Nanobody design against the FeS cluster biogenesis domain-containing protein of Thermoactinomycetaceae

Target sequence: MKISTEANEFLKKLMKKRNKSGIRIGYNESSTCGLSNFNLIFDHFKNGDYVKVKNGLTIYYRDDVASYLHRLYISFENGRLELRDIE

Starting nanobody, numbered sequentially: QVQLVESGGGLVQAGGSLRLSCAASGRTLSTYNVGWFRQAPGKEREIVGAIDASGSQTYYADSVRGRVTISRDYAQNTVYLQMNSLKPEDTAVYYCAATRDRGGTLVFRPNGDGYWGQGTQVTVSS

This is the structural model for those sequences.
Amino acid sequence: MKISTEANEFLKKLMKKRNKSGIRIGYNESSTCGLSNFNLIFDHFKNGDYVKVKNGLTIYYRDDVASYLHRLYISFENGRLELRDIE
Amino acid sequence: QVQLVESGGGLVQAGGSLRLSCAASGRTLSTYNVGWFRQAPGKEREIVGAIDASGSQTYYADSVRGRVTISRDYAQNTVYLQMNSLKPEDTAVYYCAATRDRGGTLVFRPNGDGYWGQGTQVTVSS
Repeated sequence: MKISTEANEFLKKLMKKRNKSGIRIGYNESSTCGLSNFNLIFDHFKNGDYVKVKNGLTIYYRDDVASYLHRLYISFENGRLELRDIE
Repeated sequence: QVQLVESGGGLVQAGGSLRLSCAASGRTLSTYNVGWFRQAPGKEREIVGAIDASGSQTYYADSVRGRVTISRDYAQNTVYLQMNSLKPEDTAVYYCAATRDRGGTLVFRPNGDGYWGQGTQVTVSS
């Protein structure tokens, strides 16, 4: 999992504004070719979560994401978050 | 094969301080990332903070930032959570968890390669 500096700062600001303790990463295998299979929401810890801490950002995810997480690149481009599957 | 025991909890007045300890037996924590978690009545368990195996990276949840410090004593095989300026909202059972360090990022897994303590109660009265 990689996060650009700009994306990291943007996510930290939004996490505070939405009063959430972290981000939750999901993965949907049914996404069409050429679109990211990853999704991101702001959330709190839930029982059964994996917890990853990276550059001051708390990340929650489940078993279905654990084997794909290394393929995720999060960047901030043209005023938007971009979630790339770098495989 | 690692057993974690939290201690140092108790009853304290608002504005007070406590130092929690997470002592390990069986193996040294020197190659483990350690996280502190808490669970208040009727709420989900939440991360409080974390320290990596080398002690070079720390994380603190926003709800406690500026009021807590995590430190390690490698000789005593213990990780501490120093909590200051305690508020009634800090009332919870506090747990430590240890996971193997894999590149200086704390990764907690609910099952597999992580260990949890049984918890210590912290109660902050107004």

Every structure here is predicted, and every binding outcome is computed from those structures rather than measured.

1. Q: The starting design, our first reference, has no reliable pose and so no assignable contacts. What follows from the binder mutations T28→S in CDR1 and D101→R and L106→V in CDR3?

A: The variant ranks lower and is dropped. Its placement is also uncertain, so contacts cannot explain the difference.

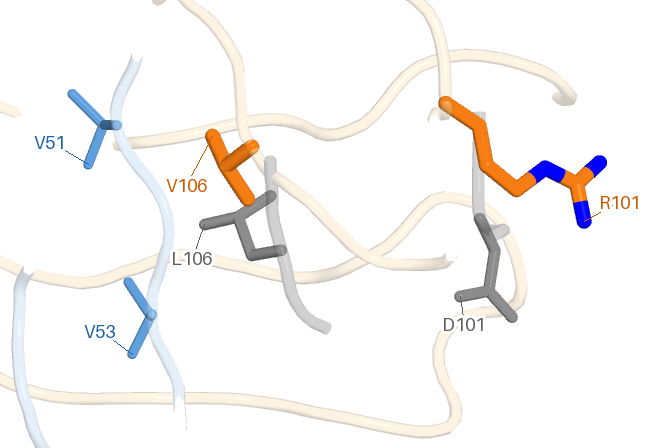
Binder mutations L106→V and D101→R near target V51 and V53, with old side chains gray, new ones orange and target residues blue. Here and below, any dashes link polar atoms that lie close in one sampled model; the discussion ignores those that don't recur across predictions.

2. Q: Binder F108 and P110, both in CDR3, have no established partners. How do F108→N and P110→K fare?

A: They come out behind in the prediction. Trading an aromatic ring and a rigid proline for polar residues yields no dependable pose, and the reference stays.

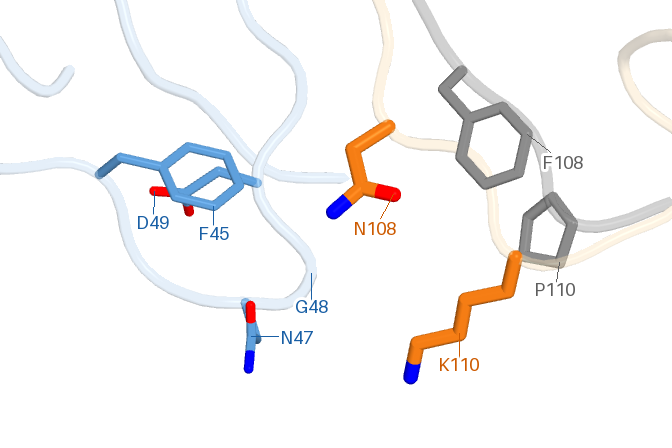
F108→N and P110→K near target F45, N47, G48 and D49, with the old binder laid onto the new pose.

3. Q: Again from the unplaced starting design, what do F108→L and R109→N do in CDR3?

A: The ranking is about level, and neither is kept. Binder L108 forms a backbone hydrogen bond with target V51, while N109 lies against target Y50 and hydrogen-bonds to it. These contacts locate a possible site without bringing a predicted advantage.

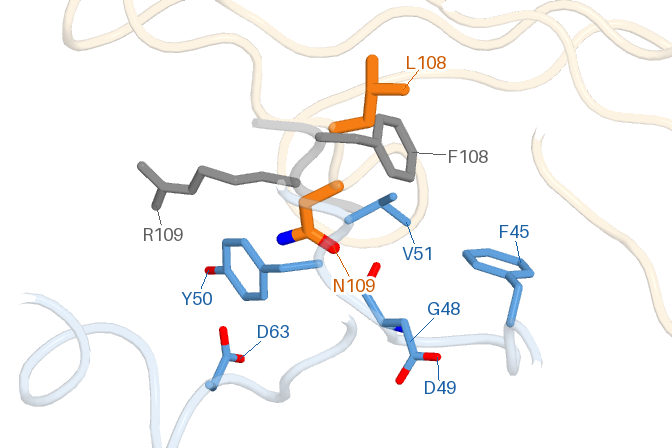
F108→L and R109→N near target D49, Y50 and V51.

4. Q: Binder T105 and V107 in CDR3 also lack defined contacts. What happens with T105→D and V107→T?

A: The modelled interface improves greatly, and this becomes the reference. D105 rests against target K52 and K54, forming a salt bridge with K54, and T107 hydrogen-bonds to target K52. A carboxylate and a hydroxyl plausibly suit this lysine-bearing strand, though their contributions cannot be separated.

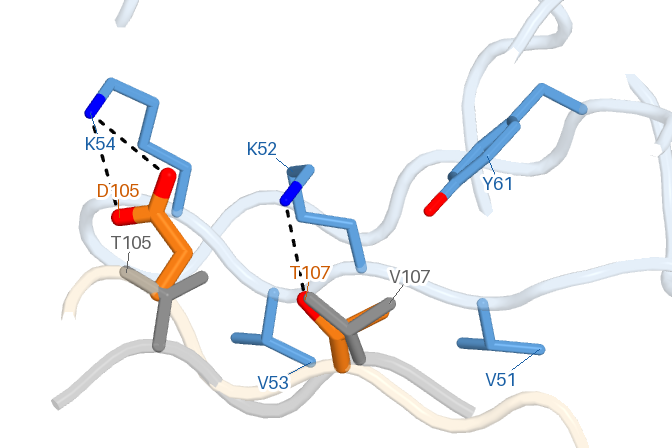
T105→D and V107→T beside target K52, V53 and K54.

5. Q: Binder D105 pairs with target K54, and L106 bonds backbone to backbone with target V53. What is the effect of D105→T and L106→V?

A: Predicted affinity falls sharply, and the reference stands. The pose becomes uncertain. Losing the negative charge is a likely cause, although valine's branching next to the backbone may contribute.

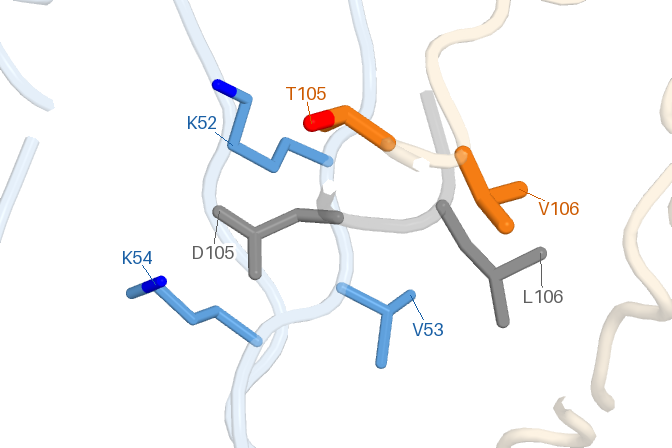
D105→T and L106→V beside target K52, V53 and K54.

6. Q: Binder R109 leans on target Y50, and P110 grazes target D49. Where do R109→S and P110→N leave the design?

A: It ranks lower, so both are discarded. S109 still meets target Y50, and N110 touches target G48. The shorter serine may cover the tyrosine less well, or the loop may miss proline's rigidity.

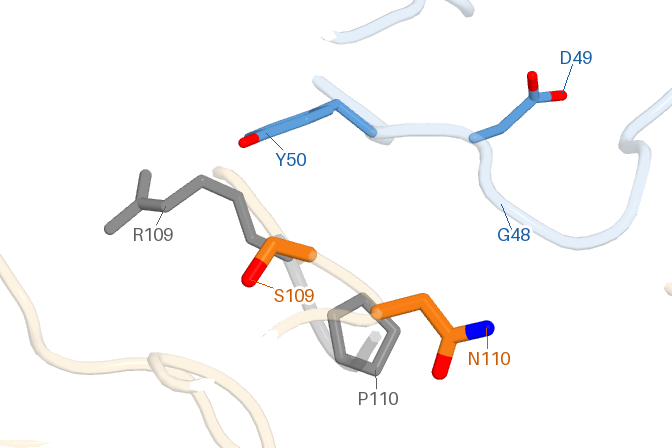
R109→S and P110→N beside target G48, D49 and Y50.

7. Q: Binder L106 bonds to the backbone of target V53, T107 bonds to target K52, and P110 brushes target D49. How does the calculation treat L106→V, T107→S and P110→G?

A: It strongly disfavors them, and the reference holds. No reliable pose remains, although D105 is present and serine retains a hydroxyl. Smaller side chains and a flexible glycine may leave the loop poorly organized.

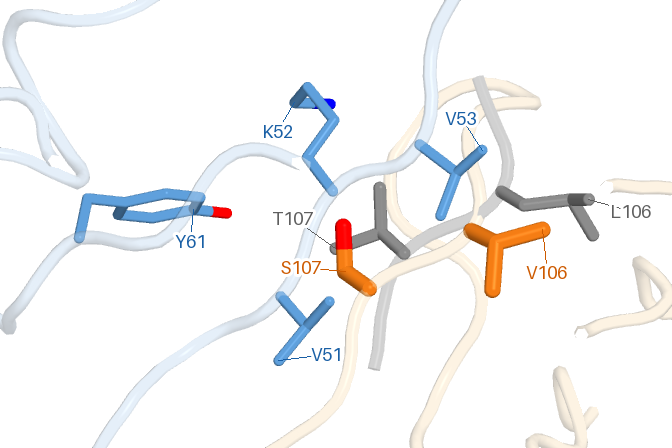
L106→V and T107→S near target V51, K52, V53 and Y61.

8. Q: Binder D105 contacts target K52 and K54, while L106 pairs with the backbone of target V53. What comes of D105→E and L106→T?

A: The modelled interface deteriorates badly, and the pair is dropped. The binder loses its defined position despite keeping the charge. Glutamate's extra length may misplace the carboxylate, or the smaller, polar threonine may be responsible.

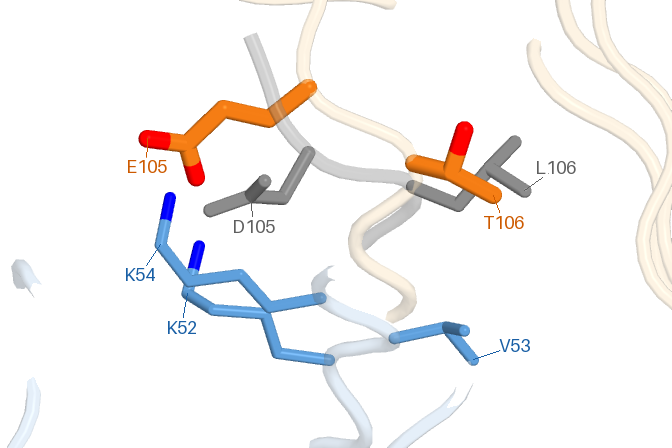
D105→E and L106→T near target K52, V53 and K54, with the variant laid onto the earlier design's pose.

9. Q: Binder D105 forms its salt bridge with target K54, and N111, further along CDR3, touches target G48. What do D105→W and N111→H bring?

A: The variant comes out far behind in the prediction and is set aside. W105 spreads across target I3, K52, V53, K54 and I59, but the salt bridge is gone. H111 finds no steady partner, while binder P110 now meets target G48. Broader hydrophobic contact apparently fails to make up for what is lost.

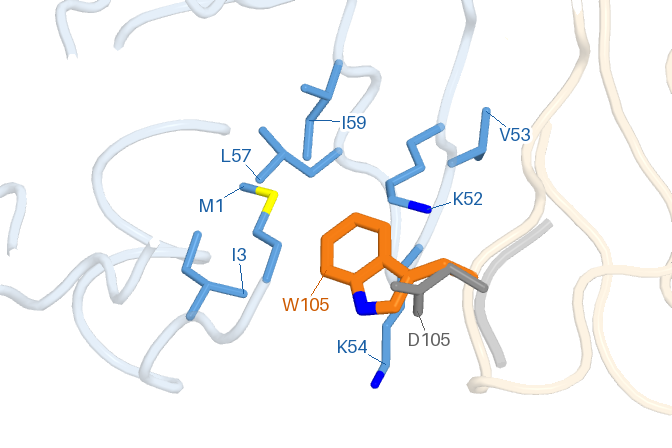
D105→W among target I3, K52, V53, K54 and I59.

10. Q: Binder D105 engages target K52 and K54, F108 bonds to the backbone of target V51, and R109 rests on target Y50. How do D105→G, F108→V and R109→E compare?

A: They rank far lower, leaving the reference unchanged. The pose is no longer trustworthy. Glycine removes the carboxylate, valine removes a ring and glutamate reverses a charge, and any of these could matter.

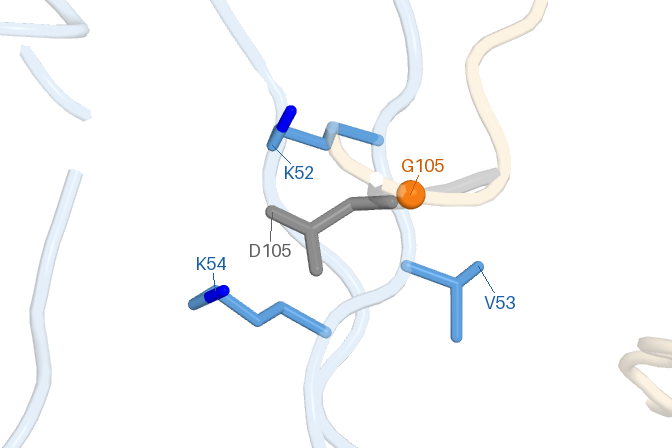
D105→G beside target K52, V53 and K54.

11. Q: In CDR2, binder A53 has no steady target contact, while Y59 lies against target V53 and G56 and hydrogen-bonds to target T58. What follows from A53→G and Y59→V?

A: Predicted affinity rises, and this is the new reference. Binder G53 makes no steady contact, V59 retains only target V53, and the pose shifts. Binder I47 gains target V51 and V53, and binder D62 reaches target K12. Meanwhile, binder F37, R45 and D105 lose their packing against target V51, F45 and K54, respectively. The gain may reflect this repositioning, though the contacts do not clearly explain it.

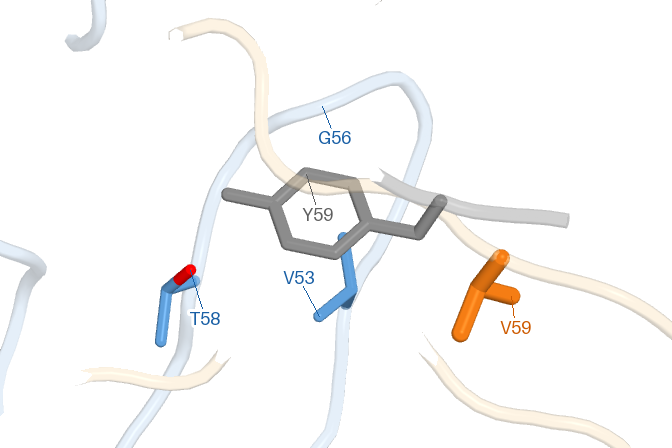
Y59→V near target V53, G56 and T58.

12. Q: Binder V59 touches target V53. In CDR3, T99 has no steady partner and L106 now only skims target V51 and K52. What happens with V59→Y, T99→E and L106→F?

A: The calculation favors the combination, which becomes the reference, with binder G53 retained. Y59 recovers target G56 and the bond to target T58. F106 lies against target V53 and bonds to its backbone, while E99 has no steady contact. Binder F37, R45 and D105 regain their lost packing as I47 withdraws. Aromatic rings around the hydrophobic target V53 may explain the gain, but no mutation is isolated.

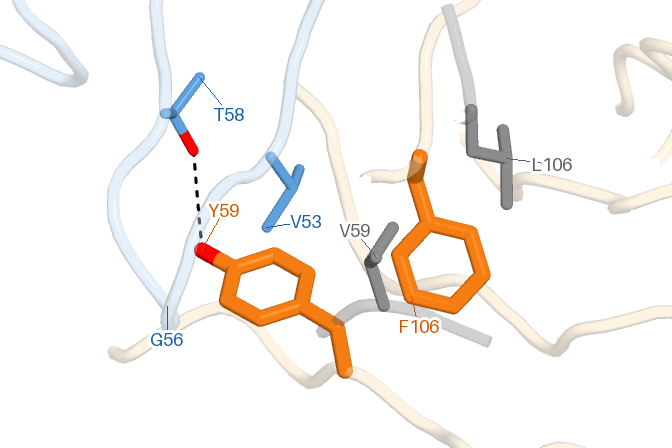
V59→Y and L106→F near target V53, G56 and T58.

13. Q: Binder D105 now forms salt bridges with target K52 and K54, T107 bonds to target K52, and F108 pairs with the backbone of target V51. What do D105→N, T107→V and F108→I do?

A: Predicted affinity falls steeply, and none is kept. The model cannot place the binder reliably. Asparagine and valine roughly preserve shape while removing the charge and hydroxyl, suggesting that polar chemistry matters here, though the ring at 108 is lost too.

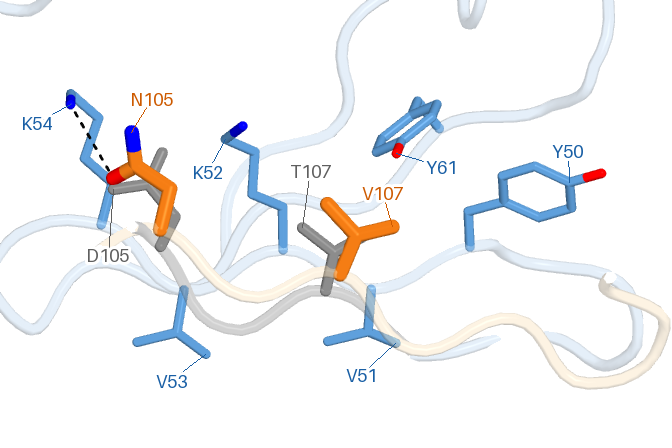
D105→N and T107→V near target V51, K52, K54 and Y61.

14. Q: Binder D105, F106 and T107 run along target K52, V53 and K54. How do D105→T, F106→V and T107→V fare?

A: They come out far behind in the prediction and are discarded. No dependable pose survives. Positions 105 and 107 revert to their starting residues, so the loss of both lysine partners is a plausible cause, alongside the smaller side chain at 106.

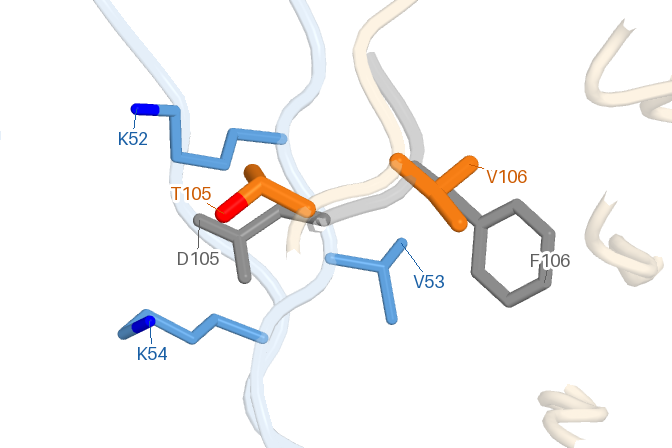
D105→T and F106→V beside target K52, V53 and K54.

15. Q: Binder Y59 contacts target V53, G56 and T58, and P110 now nestles against target G48, D49 and Y50. What is the result of Y59→H and P110→R?

A: The modelled interface deteriorates greatly, so the reference stays. H59 keeps target V53 and G56 but loses the bond to T58. R110 keeps target G48 and D49 and adds a salt bridge with target D63, but leaves Y50. The new charge pair apparently cannot offset the lost contacts or proline's constraint on the loop.

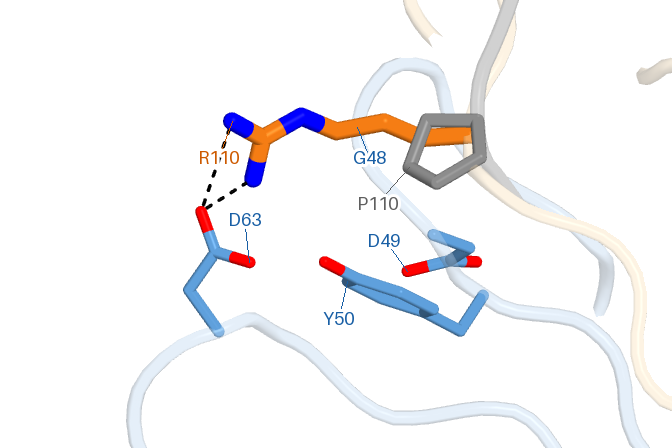
P110→R near target G48, D49, Y50 and D63.

16. Q: Binder D105 pairs with target K52 and K54, while F106 and F108 bond to the backbone of target V53 and V51. What about D105→E, F106→N and F108→M?

A: The calculation heavily disfavors this set, which is dropped. The pose becomes unreliable. As in round 8, keeping an acid at 105 is insufficient. Side chains may help position a backbone for bonding, so removing both rings could disturb the pairing.

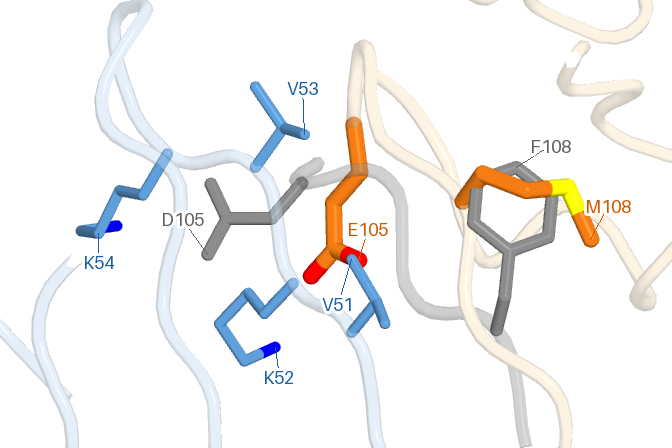
D105→E and F108→M near target V51, K52, V53 and K54, with the variant laid onto the earlier design's pose.

17. Q: Binder Y59 bonds to target T58, F106 sits against target V53, and R109 against target Y50. What follows from Y59→D, F106→Y and R109→Y?

A: The variant ranks far lower and is not kept. In a shifted pose, D59 touches target V53 and K54 and bonds to the backbone of target N55, while Y109 meets target G48 and Y50. Y106 only grazes the strand, without its backbone bond. Binder I47 and D62 gain contacts, but D105 loses packing against target K54, and P110 against target G48 and D49. The looser CDR3 fit probably outweighs the additions.

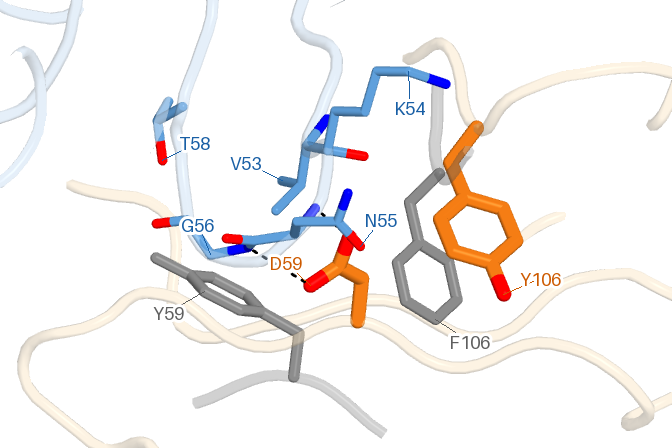
Y59→D and F106→Y near target V53, K54, N55 and T58.

18. Q: Binder Y59 and F106 both touch target V53, and R109 touches target Y50. How do Y59→M, F106→K and R109→V change the prediction?

A: Predicted affinity falls a long way, and the reference remains. The binder has no settled placement. A lysine at 106 may be unwelcome beside a hydrophobic valine flanked by target lysines, though the other mutations could share the blame.

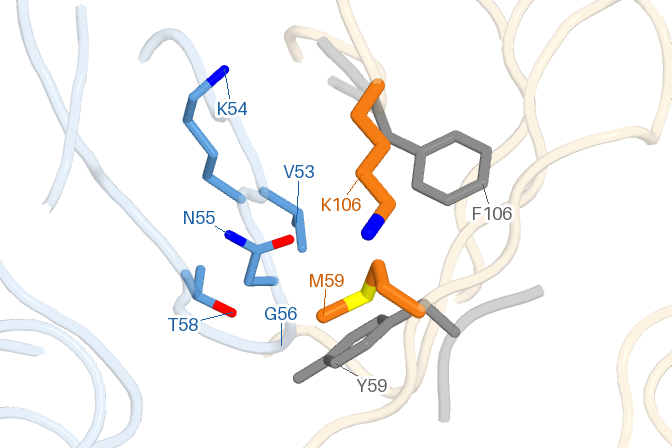
Y59→M and F106→K near target V53, K54, G56 and T58.

19. Q: Binder T107 hydrogen-bonds to target K52, and F108 to the backbone of target V51. What do T107→A and F108→V do?

A: The modelled interface deteriorates severely, and both are discarded. The pose is uncertain even with D105 and F106 intact, suggesting that the hydroxyl at 107, the bulk at 108, or both help hold the loop in place.

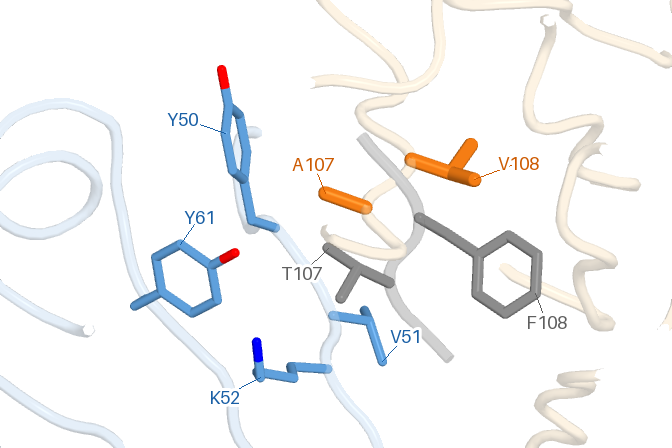
T107→A and F108→V near target Y50, V51, K52 and Y61.

The best design comes from round 12. It carries A53→G, T99→E, T105→D, L106→F and V107→T, ranks far above the start and has a confidently predicted interface.

Final sequence: QVQLVESGGGLVQAGGSLRLSCAASGRTLSTYNVGWFRQAPGKEREIVGAIDGSGSQTYYADSVRGRVTISRDYAQNTVYLQMNSLKPEDTAVYYCAAERDRGGDFTFRPNGDGYWGQGTQVTVSS

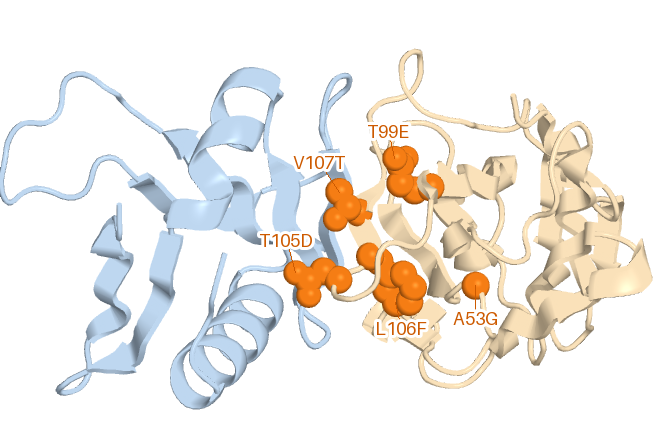
The whole final complex, with the target pale blue, the binder pale orange and side chains that differ from the start as orange spheres.

The predictions favor a CDR3 that runs along the target's Y50 to K54 strand, with binder F106 and F108 bonding backbone to backbone with target V53 and V51. They favor aspartate at binder 105 for target K52 and K54, threonine at 107 for target K52, and large hydrophobic residues at 106 and 108. Binder R109 covers target Y50, and P110 fits against target G48, D49 and Y50.

Outside CDR3, binder Y59 touches target V53 and G56 and bonds to T58, although valine also serves in a shifted pose. In the framework, binder F37, E44 and R45 meet target V51, H44 and F45, respectively, and binder D62 forms a salt bridge with target K16.

The calculation disfavors variants that replace D105, T107 or P110, or that put small or polar residues at 106. Extra contacts elsewhere do not rescue those losses. Because every round combines mutations, these preferences are inferred from groups of changes.